Substitutions in a nanobody against a bacterial AsnC family transcriptional regulator

Target sequence: MAQWTFLTNHAHVLMCVAENPNVRLRDVALQVGITERAAQRIVTELEEAGYLEREREGRRNSYRLHTAMPLRHPLDINHRVGELLAIFARPSEGTVAASTDE

Starting nanobody, numbered sequentially along the chain: EVQLVESGGGTVQPGGSLRLSCEVSGTISNIDGMGWDRQAPGKQRELVATILSNGRIYYADSVKGRFAISRDKDKNTVYLEMNNLKPEDTAVYYCDVTRDLGGGGRFSISWGQGTQVTVSS

The two are predicted to dock like this:
């Protein structure tokens, strides 16, 4: 029996990467509940669209997110990826400052 | 801890041009993106343009082809060149900076105090 969820797997992949920038694709796939091939495809789509960069040095992969990029749906377009991810960030003493300047 | 100071706003006739500037100071080593939002009275804030630290640029559809964002890395200054201005571009324009605070999805976004742009005949 299939159940729907509020977020797409692109968002879930972003959440995994945000939590651990050195996460292995195998672990992303396990956490999201998709195949490694699907996880690879999503990472590639995110990279091509400018939402992350893959940095490789020897045997190590790391990801850099671009939280300044806008969300994509017209209903969401005036908000940034960082705002979406902040919903799920664990409290670490006021690390999100999405309000007025000072 | 960043400070943002906008300048360059004013009143112009339709079809005119303005160039906005934003000087950024303070803790700037972790900037992911810089850009411009705008808000007209009674409307939602609109993301206008963003330039990422890797040089990638985003524009809202409403300004593509008329506005150009750029960054002077030596001065930590972001610019918005606005051409062929229309009455619907009338708004307070805010400079913004997004900083990457590390893992866990942490980030910060800061806005300046804004500069008024008015397009009227």
């Amino acid at each position: 029996m299939a159940q729907w969820t509020f977020l797409t797997n692109h968002a879930h992949v972003l959440m995994c990467v945000a939590e651990n920038p050195n996460v292995r694709l195998r672990d992303v796939a396990l956490q999201v509940g998709i195949t490694e091939r699907a996880a690879q495809r999503i990472v590639t789509e995110l990279e091509e669209a400018g939402y992350l960069e893959r940095e490789r040095e020897g045997r190590r992969n790391s990801y850099r997110l671009h939280t300044a990029m806008p969300l994509r749906h017209p209903l969401d377009i005036n908000h940034r990826v960082g705002e979406l991810l902040a919903i799920f960030a664990r409290p670490s003493e006021g690390t999100v400052a999405a309000s007025t300047d000072e | 801890e960043v400070q943002l100071v906008e300048s360059g706003g004013g009143t112009v006739q339709p079809g005119g041009s303005l160039r906005l500037s934003c000087e950024v100071s303070g803790t700037i080593s972790n900037i992911d993106g810089m850009g411009w939002d705008r808000q007209a009275p009674g409307k939602q804030r609109e993301l206008v343009a963003t330039i990422l630290s890797n040089g990638r640029i985003y524009y809202a559809d409403s300004v593509k082809g008329r506005f150009a964002i750029s960054r002077d890395k030596d001065k930590n200054t972001v610019y918005l060149e606005m051409n062929n201005l229309k009455p619907e571009d009338t708004a307070v324009y805010y400079c913004d900076v997004t900083r990457d605070l590390g893992g866990g999805g942490r980030f910060s976004i800061s806005w300046g105090q804004g500069t008024q742009v008015t397009v009227s005949s």

None of these binders has been made or tested, so every structure and binding outcome is a computed prediction.

Problem: Does G104W/S110M reduce the binder's predicted hold on the target?

Solution: No, the predicted hold is about the same. In CDR3, Trp104 lies against the target's helical Ala18 and Glu19, but Gly104's backbone hydrogen bond to Ala18 is gone, perhaps an even trade. Met110 hardly reaches the target. The starting design remains the current lead.

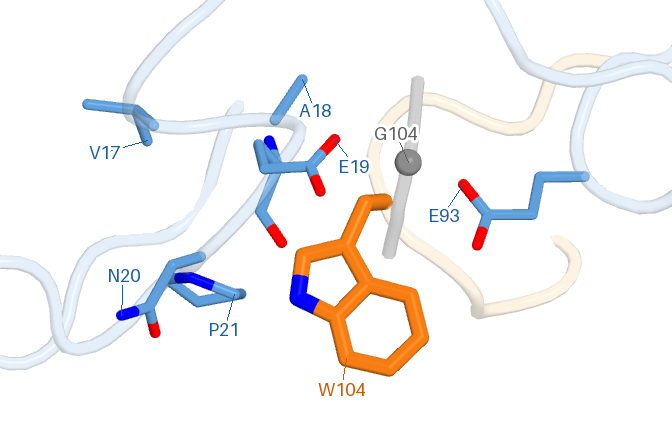
G104W near target Ala18 and Glu19, with the old side chain gray, the new one orange and target residues blue. Dashes in these pictures mark polar contacts in a single prediction; the text goes by what most predictions agree on, which may be fewer bonds.

Problem: Say whether D32N/Y58T raises predicted binding.

Solution: It does, and this becomes the current lead. In CDR1, Asp32 hydrogen-bonded to target His66 and the backbone of Thr67 and Ala68. Asn32 gives up the His66 bond but adds bonds to Leu65's backbone and to Thr67. An amide both donates and accepts hydrogen bonds, which may suit this stretch of backbone. In CDR2, Thr58 touches target Met69, whereas Tyr58 touched Pro70. Either substitution could contribute.

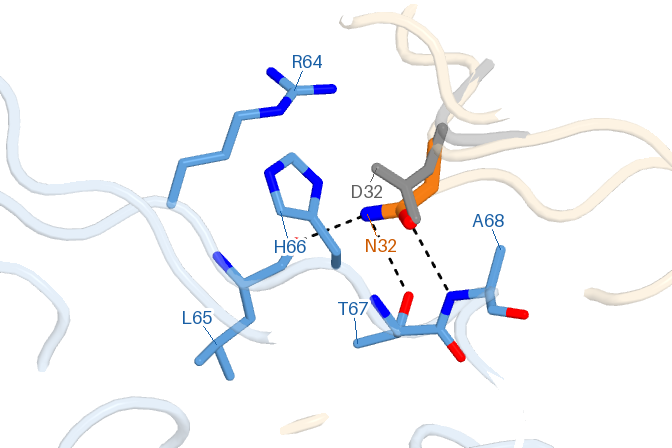
D32N beside target residues Arg64 to Ala68.

Problem: Would G105Q/R106W/F107P give a stronger or weaker predicted binder?

Solution: Stronger, and all three CDR3 substitutions enter the current lead. The binder shifts position. Gly105 only grazed the target, but Gln105 hydrogen-bonds to the backbone of target Ala18, Tyr63 and Leu65. Arg106 bonded to target Ser92, whereas Trp106 nestles among Met15, Ala18, Leu85, Phe88 and Ala89 and bonds to Glu19. This greasy, largely helical patch plausibly suits a big indole ring. Pro107 keeps Phe107's contacts with target Gly82 and Ala86, exchanging Glu83 for Leu85.

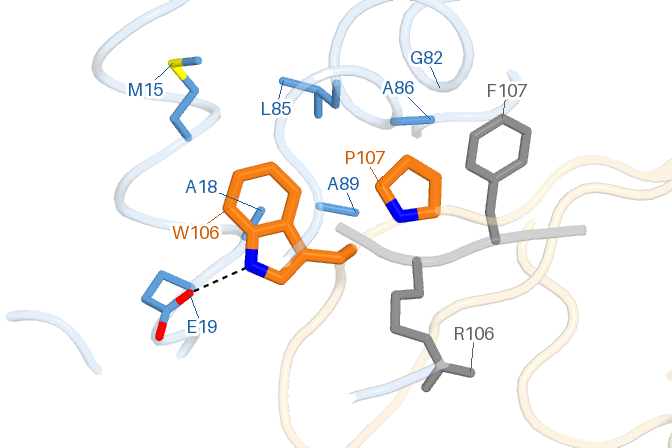
R106W/F107P with target Met15, Ala18, Glu19, Gly82, Leu85, Ala86 and Ala89.

Problem: Is it true that D96Y/Q105Y/I109Y leaves predicted binding unaffected?

Solution: No, it drops sharply, and the step is discarded. In CDR3, Tyr96 touches target Arg80 but cannot replace Asp96's salt bridge to it, and Tyr105 loses Gln105's hydrogen bonds. Tyr109 retains Ile109's contacts with target Gly82 and Glu83 and adds others as the binder moves. Extra aromatic surface apparently does not repay the lost polar bonds.

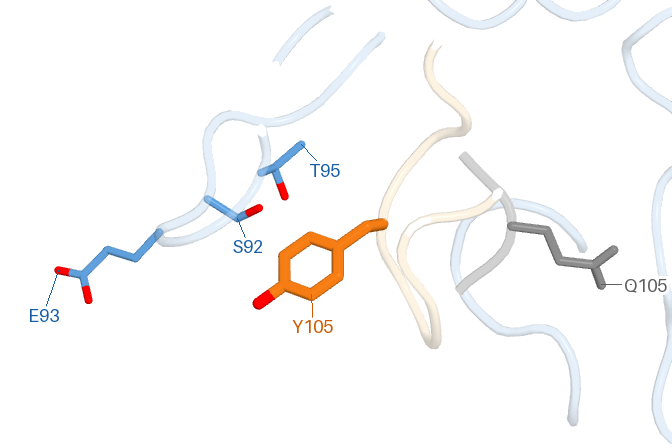
Q105Y with target Ser92, Glu93 and Thr95, the old binder laid onto the new pose.

Problem: Does N32D/S53G/L101D loosen the predicted hold?

Solution: Yes, greatly, so the current lead stays. The substitutions remove the binder's Asn32 amide and the CDR2 Ser53 hydroxyl that bonded to target Arg64. Leu101 in CDR3 had no lasting contact. The variant has no reliable modelled placement, so the cause is uncertain.

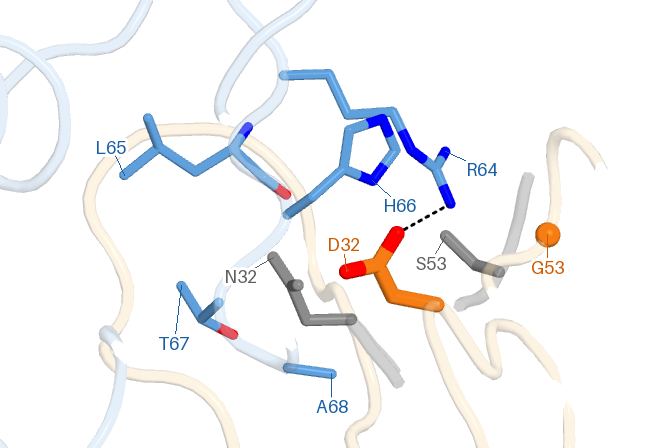
N32D/S53G beside target residues Arg64 to Ala68.

Problem: Say whether G104P/I109G raises predicted binding.

Solution: It doesn't; it lowers it greatly, and the step is dropped. Gly109 loses Ile109's contact with target Gly82 and Glu83, and Pro104 loses even Gly104's faint contacts. The binder shifts, and its Gln105 no longer bonds to target Ala18. Proline's restricted backbone may distort CDR3, though the missing isoleucine could matter as much.

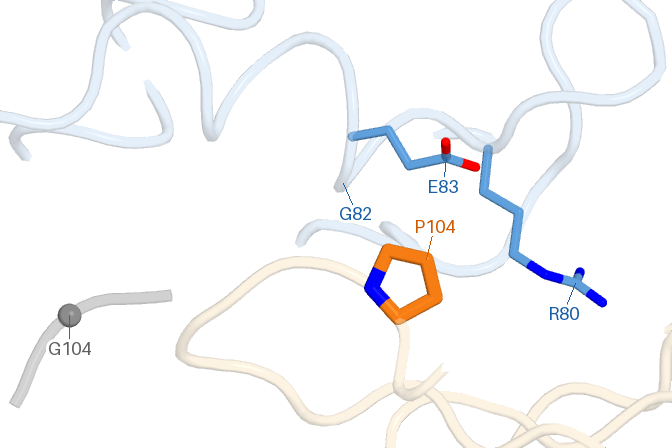
G104P with target Arg80, Gly82 and Glu83, the old binder laid onto the new pose.

Problem: Would you expect Q105I/W106L to make a stronger or weaker binder?

Solution: Weaker in the model, so the current lead stands. Ile105 touches only target Ala18 and lacks an amide for bonding to the strand at Tyr63 and Leu65. Leu106 reaches only target Ala89, leaving most of the tryptophan's patch. Hydrophobicity alone seems insufficient at these positions.

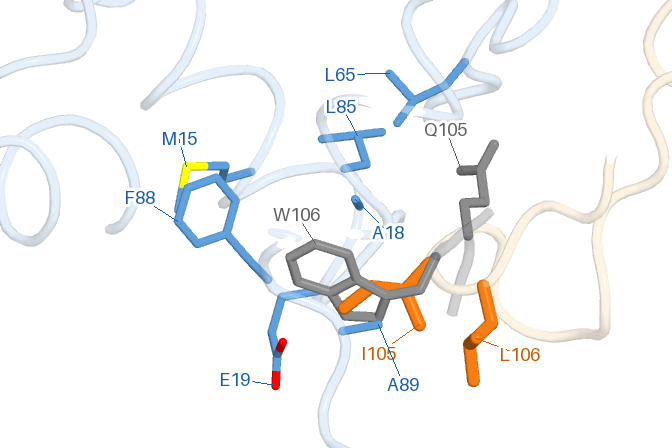
Q105I/W106L with target Met15, Ala18, Glu19, Leu65, Leu85, Phe88 and Ala89.

Problem: Is it true that D96H/P107V leaves predicted binding unchanged?

Solution: No, it falls steeply, and neither substitution is kept. Histidine lacks the negative charge that paired the binder's Asp96 with target Arg80, while valine removes the proline ring that rested on target Gly82, Leu85 and Ala86. Either might be responsible, since the model cannot place this variant with confidence.

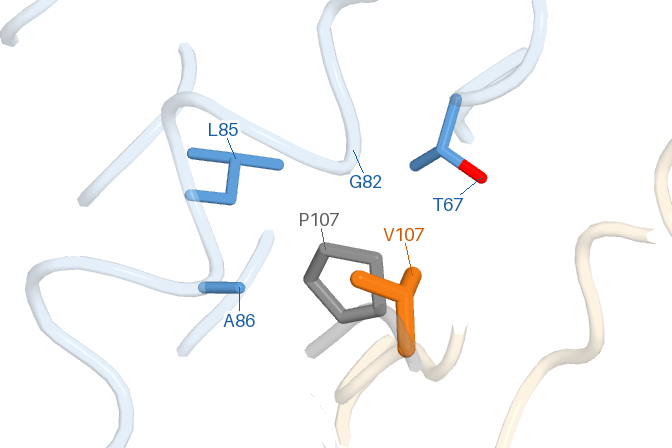
P107V with target Thr67, Gly82, Leu85 and Ala86.

Problem: Does N32D/Q105I/W106N weaken the predicted hold?

Solution: Yes, and the current lead is retained. In a shifted complex, Asp32 gains a salt bridge with target Arg64 but loses the bond to Leu65's backbone. Ile105 touches target Ala18, Pro21 and Leu65 without hydrogen bonding, and small, polar Asn106 abandons the hydrophobic patch. The new charge pair apparently cannot cover these losses.

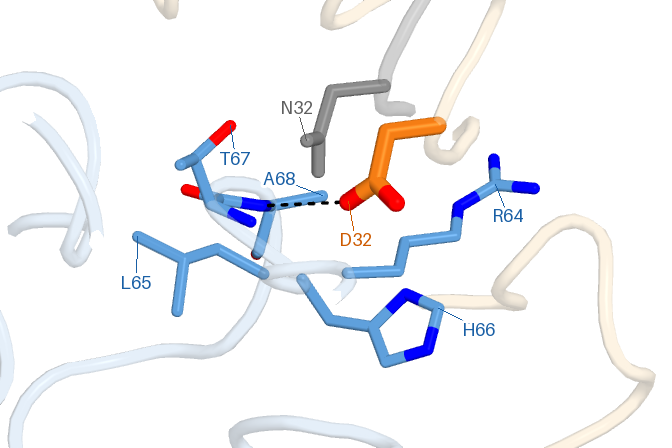
N32D beside target residues Arg64 to Ala68.

Problem: Say whether N32M/S53Q improves predicted binding.

Solution: It doesn't; it reduces it severely, and the step is set aside. Methionine cannot reproduce Asn32's side-chain bonds along target Leu65 to Ala68, and glutamine may be too long to replace Ser53 beside target Arg64. These remain guesses, as no dependable binding geometry emerges.

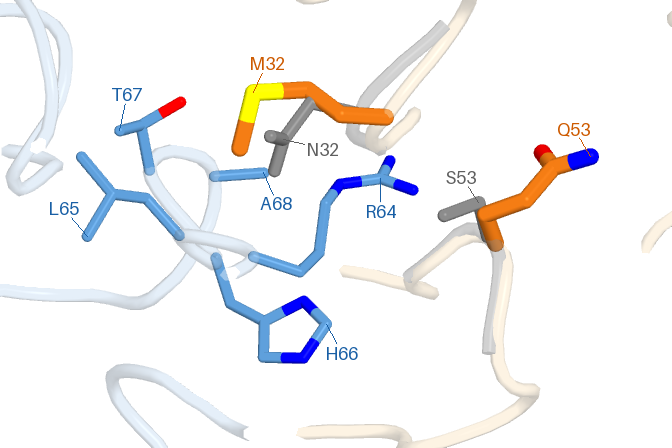
N32M/S53Q with target Arg64 to Ala68, the variant laid onto the earlier design's pose.

Problem: With G102A/G104S, is the predicted binder stronger or weaker?

Solution: Stronger, and it becomes the current lead. In CDR3, position 102 makes no lasting contact before or after, and Ser104, like Gly104, only brushes target Ala18 and Glu19. Elsewhere, the binder's Thr58 gains contact with target Pro70, while its Leu47 and Thr50 lose hydrogen bonds. The contacts do not explain the gain.

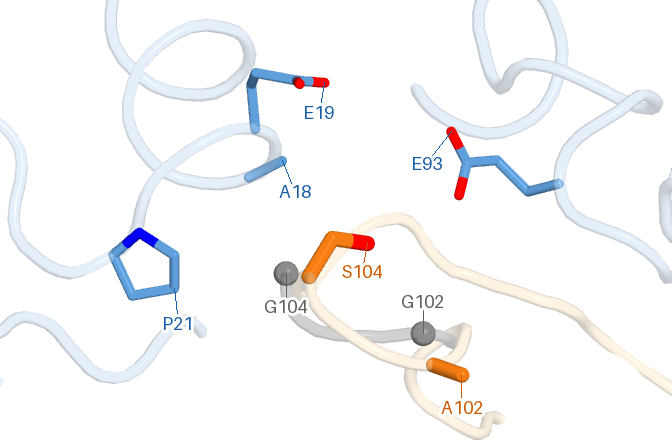
G102A/G104S with target Ala18, Glu19, Pro21 and Glu93.

Problem: Is it true that T50Y/T98I has no effect on predicted binding?

Solution: No, it drops a long way, so both threonines stay. Thr50 in CDR2 grazed target Ala68 and Pro70, and Thr98 in CDR3 rested on Thr67 and Ala68. Both replacements press on target Ala68 and Arg80, while the binder's Glu46, Leu47 and Ile109 lose contacts. The larger side chains may crowd this target loop.

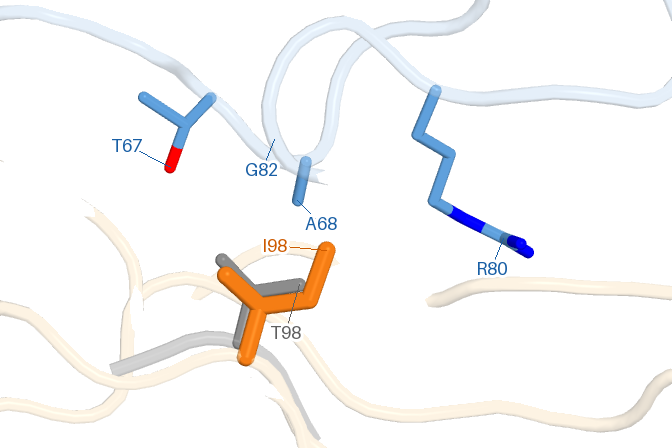
T98I with target Thr67, Ala68, Arg80 and Gly82.

Problem: Does T50I/W106L reduce the predicted hold?

Solution: Yes, drastically, and the current lead is unchanged. Ile50 settles against target Pro70, but Leu106 merely skims Ala86. The binder shifts, and its framework residues Glu46 and Leu47 lose contacts around target Asn78 and Arg80. Losing the tryptophan is again a likely cause, though Ile50 may add to it.

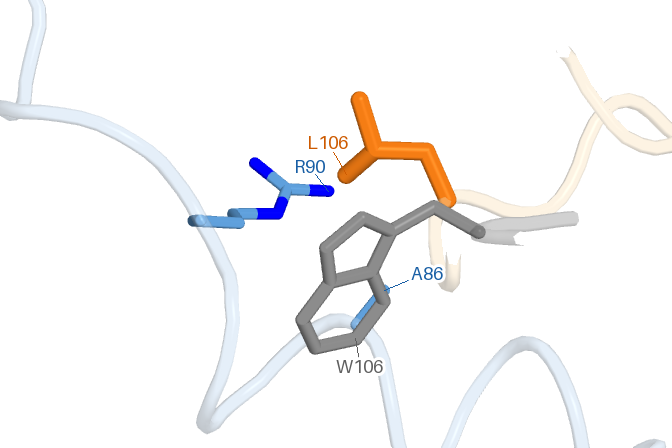
W106L with target Ala86 and Arg90, the old binder laid onto the new pose.

Problem: Say whether D96N/P107V raises predicted binding.

Solution: It doesn't; it lowers it substantially, and the step is discarded. Asn96 still hydrogen-bonds to target Arg80 but, being neutral, forms no salt bridge. Val107 keeps target Gly82 and gains Thr67, yet loses Leu85 and Ala86. Both steps containing Val107 also remove Asp96, so charge and proline effects cannot be separated.

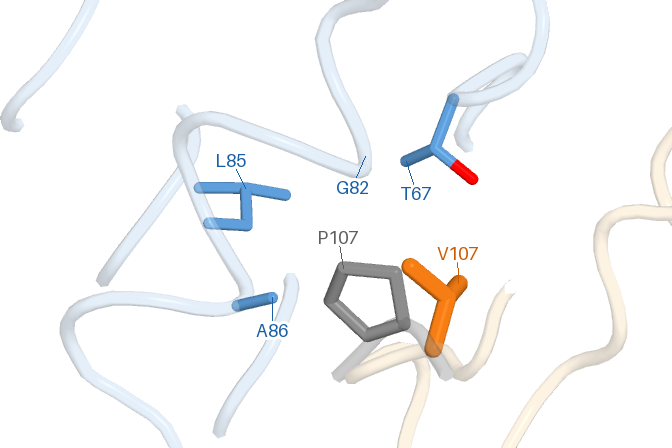
P107V with target Thr67, Gly82, Leu85 and Ala86.

Problem: Would you call Q105R/S108T/I109L a stronger or weaker predicted binder?

Solution: Much weaker, so the current lead stays. Arg105 loses Gln105's bonds to the target backbone, and neighbouring Trp106 loses contact with target Met15 and Glu19. Arginine may be too long here, or be repelled by target Arg64. Position 108 in CDR3 still makes no lasting contact, and Leu109 trades target Gly82 for Arg80.

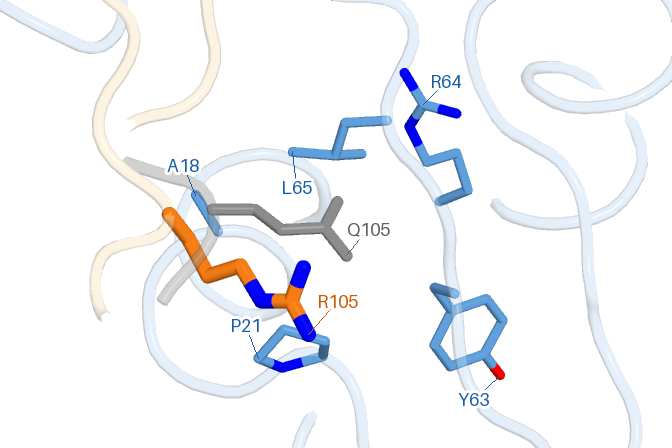
Q105R with target Ala18, Pro21, Tyr63, Arg64 and Leu65.

Problem: Is it true that L52W/I109M leaves predicted binding unaffected?

Solution: No, it falls sharply, and the step is not kept. Leu52 in CDR2 lay against target His66, Ala68 and Met69, where tryptophan may be too bulky. Flexible methionine replaces branched Ile109 beside target Gly82 and Glu83. Without a trustworthy modelled complex, neither can be singled out.

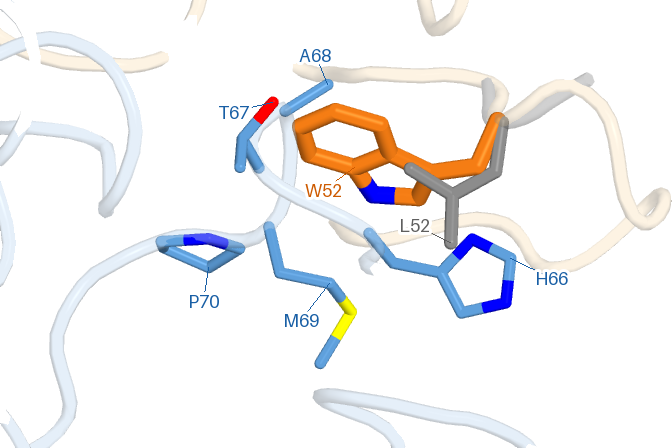
L52W with target His66 to Pro70, the variant laid onto the earlier design's pose.

The best design overall carries D32N/Y58T/G102A/G104S/G105Q/R106W/F107P. It has a confidently modelled interface and is predicted to bind far better than the starting nanobody.

Final sequence: EVQLVESGGGTVQPGGSLRLSCEVSGTISNINGMGWDRQAPGKQRELVATILSNGRITYADSVKGRFAISRDKDKNTVYLEMNNLKPEDTAVYYCDVTRDLAGSQWPSISWGQGTQVTVSS

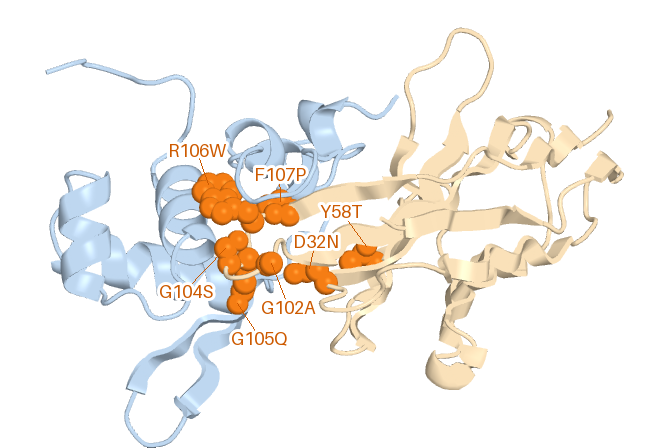
The final complex, with the target pale blue, the binder pale orange and side chains that differ from the start as orange spheres.

For this target, the predictions favor amides that bond to its backbone: binder Asn32 along target Leu65 to Ala68, and binder Gln105 at target Tyr63 and Leu65. They favor a large aromatic, Trp106, in the patch around target Met15, Leu85 and Phe88, with compact Pro107 and branched Ile109 against the helix at target Gly82. Negative charge suits target Arg80, which pairs with the binder's Asp96 and framework Asp37. Modest side chains at binder positions 50, 52, 58 and 98 suit the target's His66 to Pro70 loop.

The predictions argue against removing the charge at binder position 96, replacing the amides, shrinking Trp106, adding bulk against that loop or placing proline at 104. Because every step combines substitutions, these preferences are inferred from groups of changes.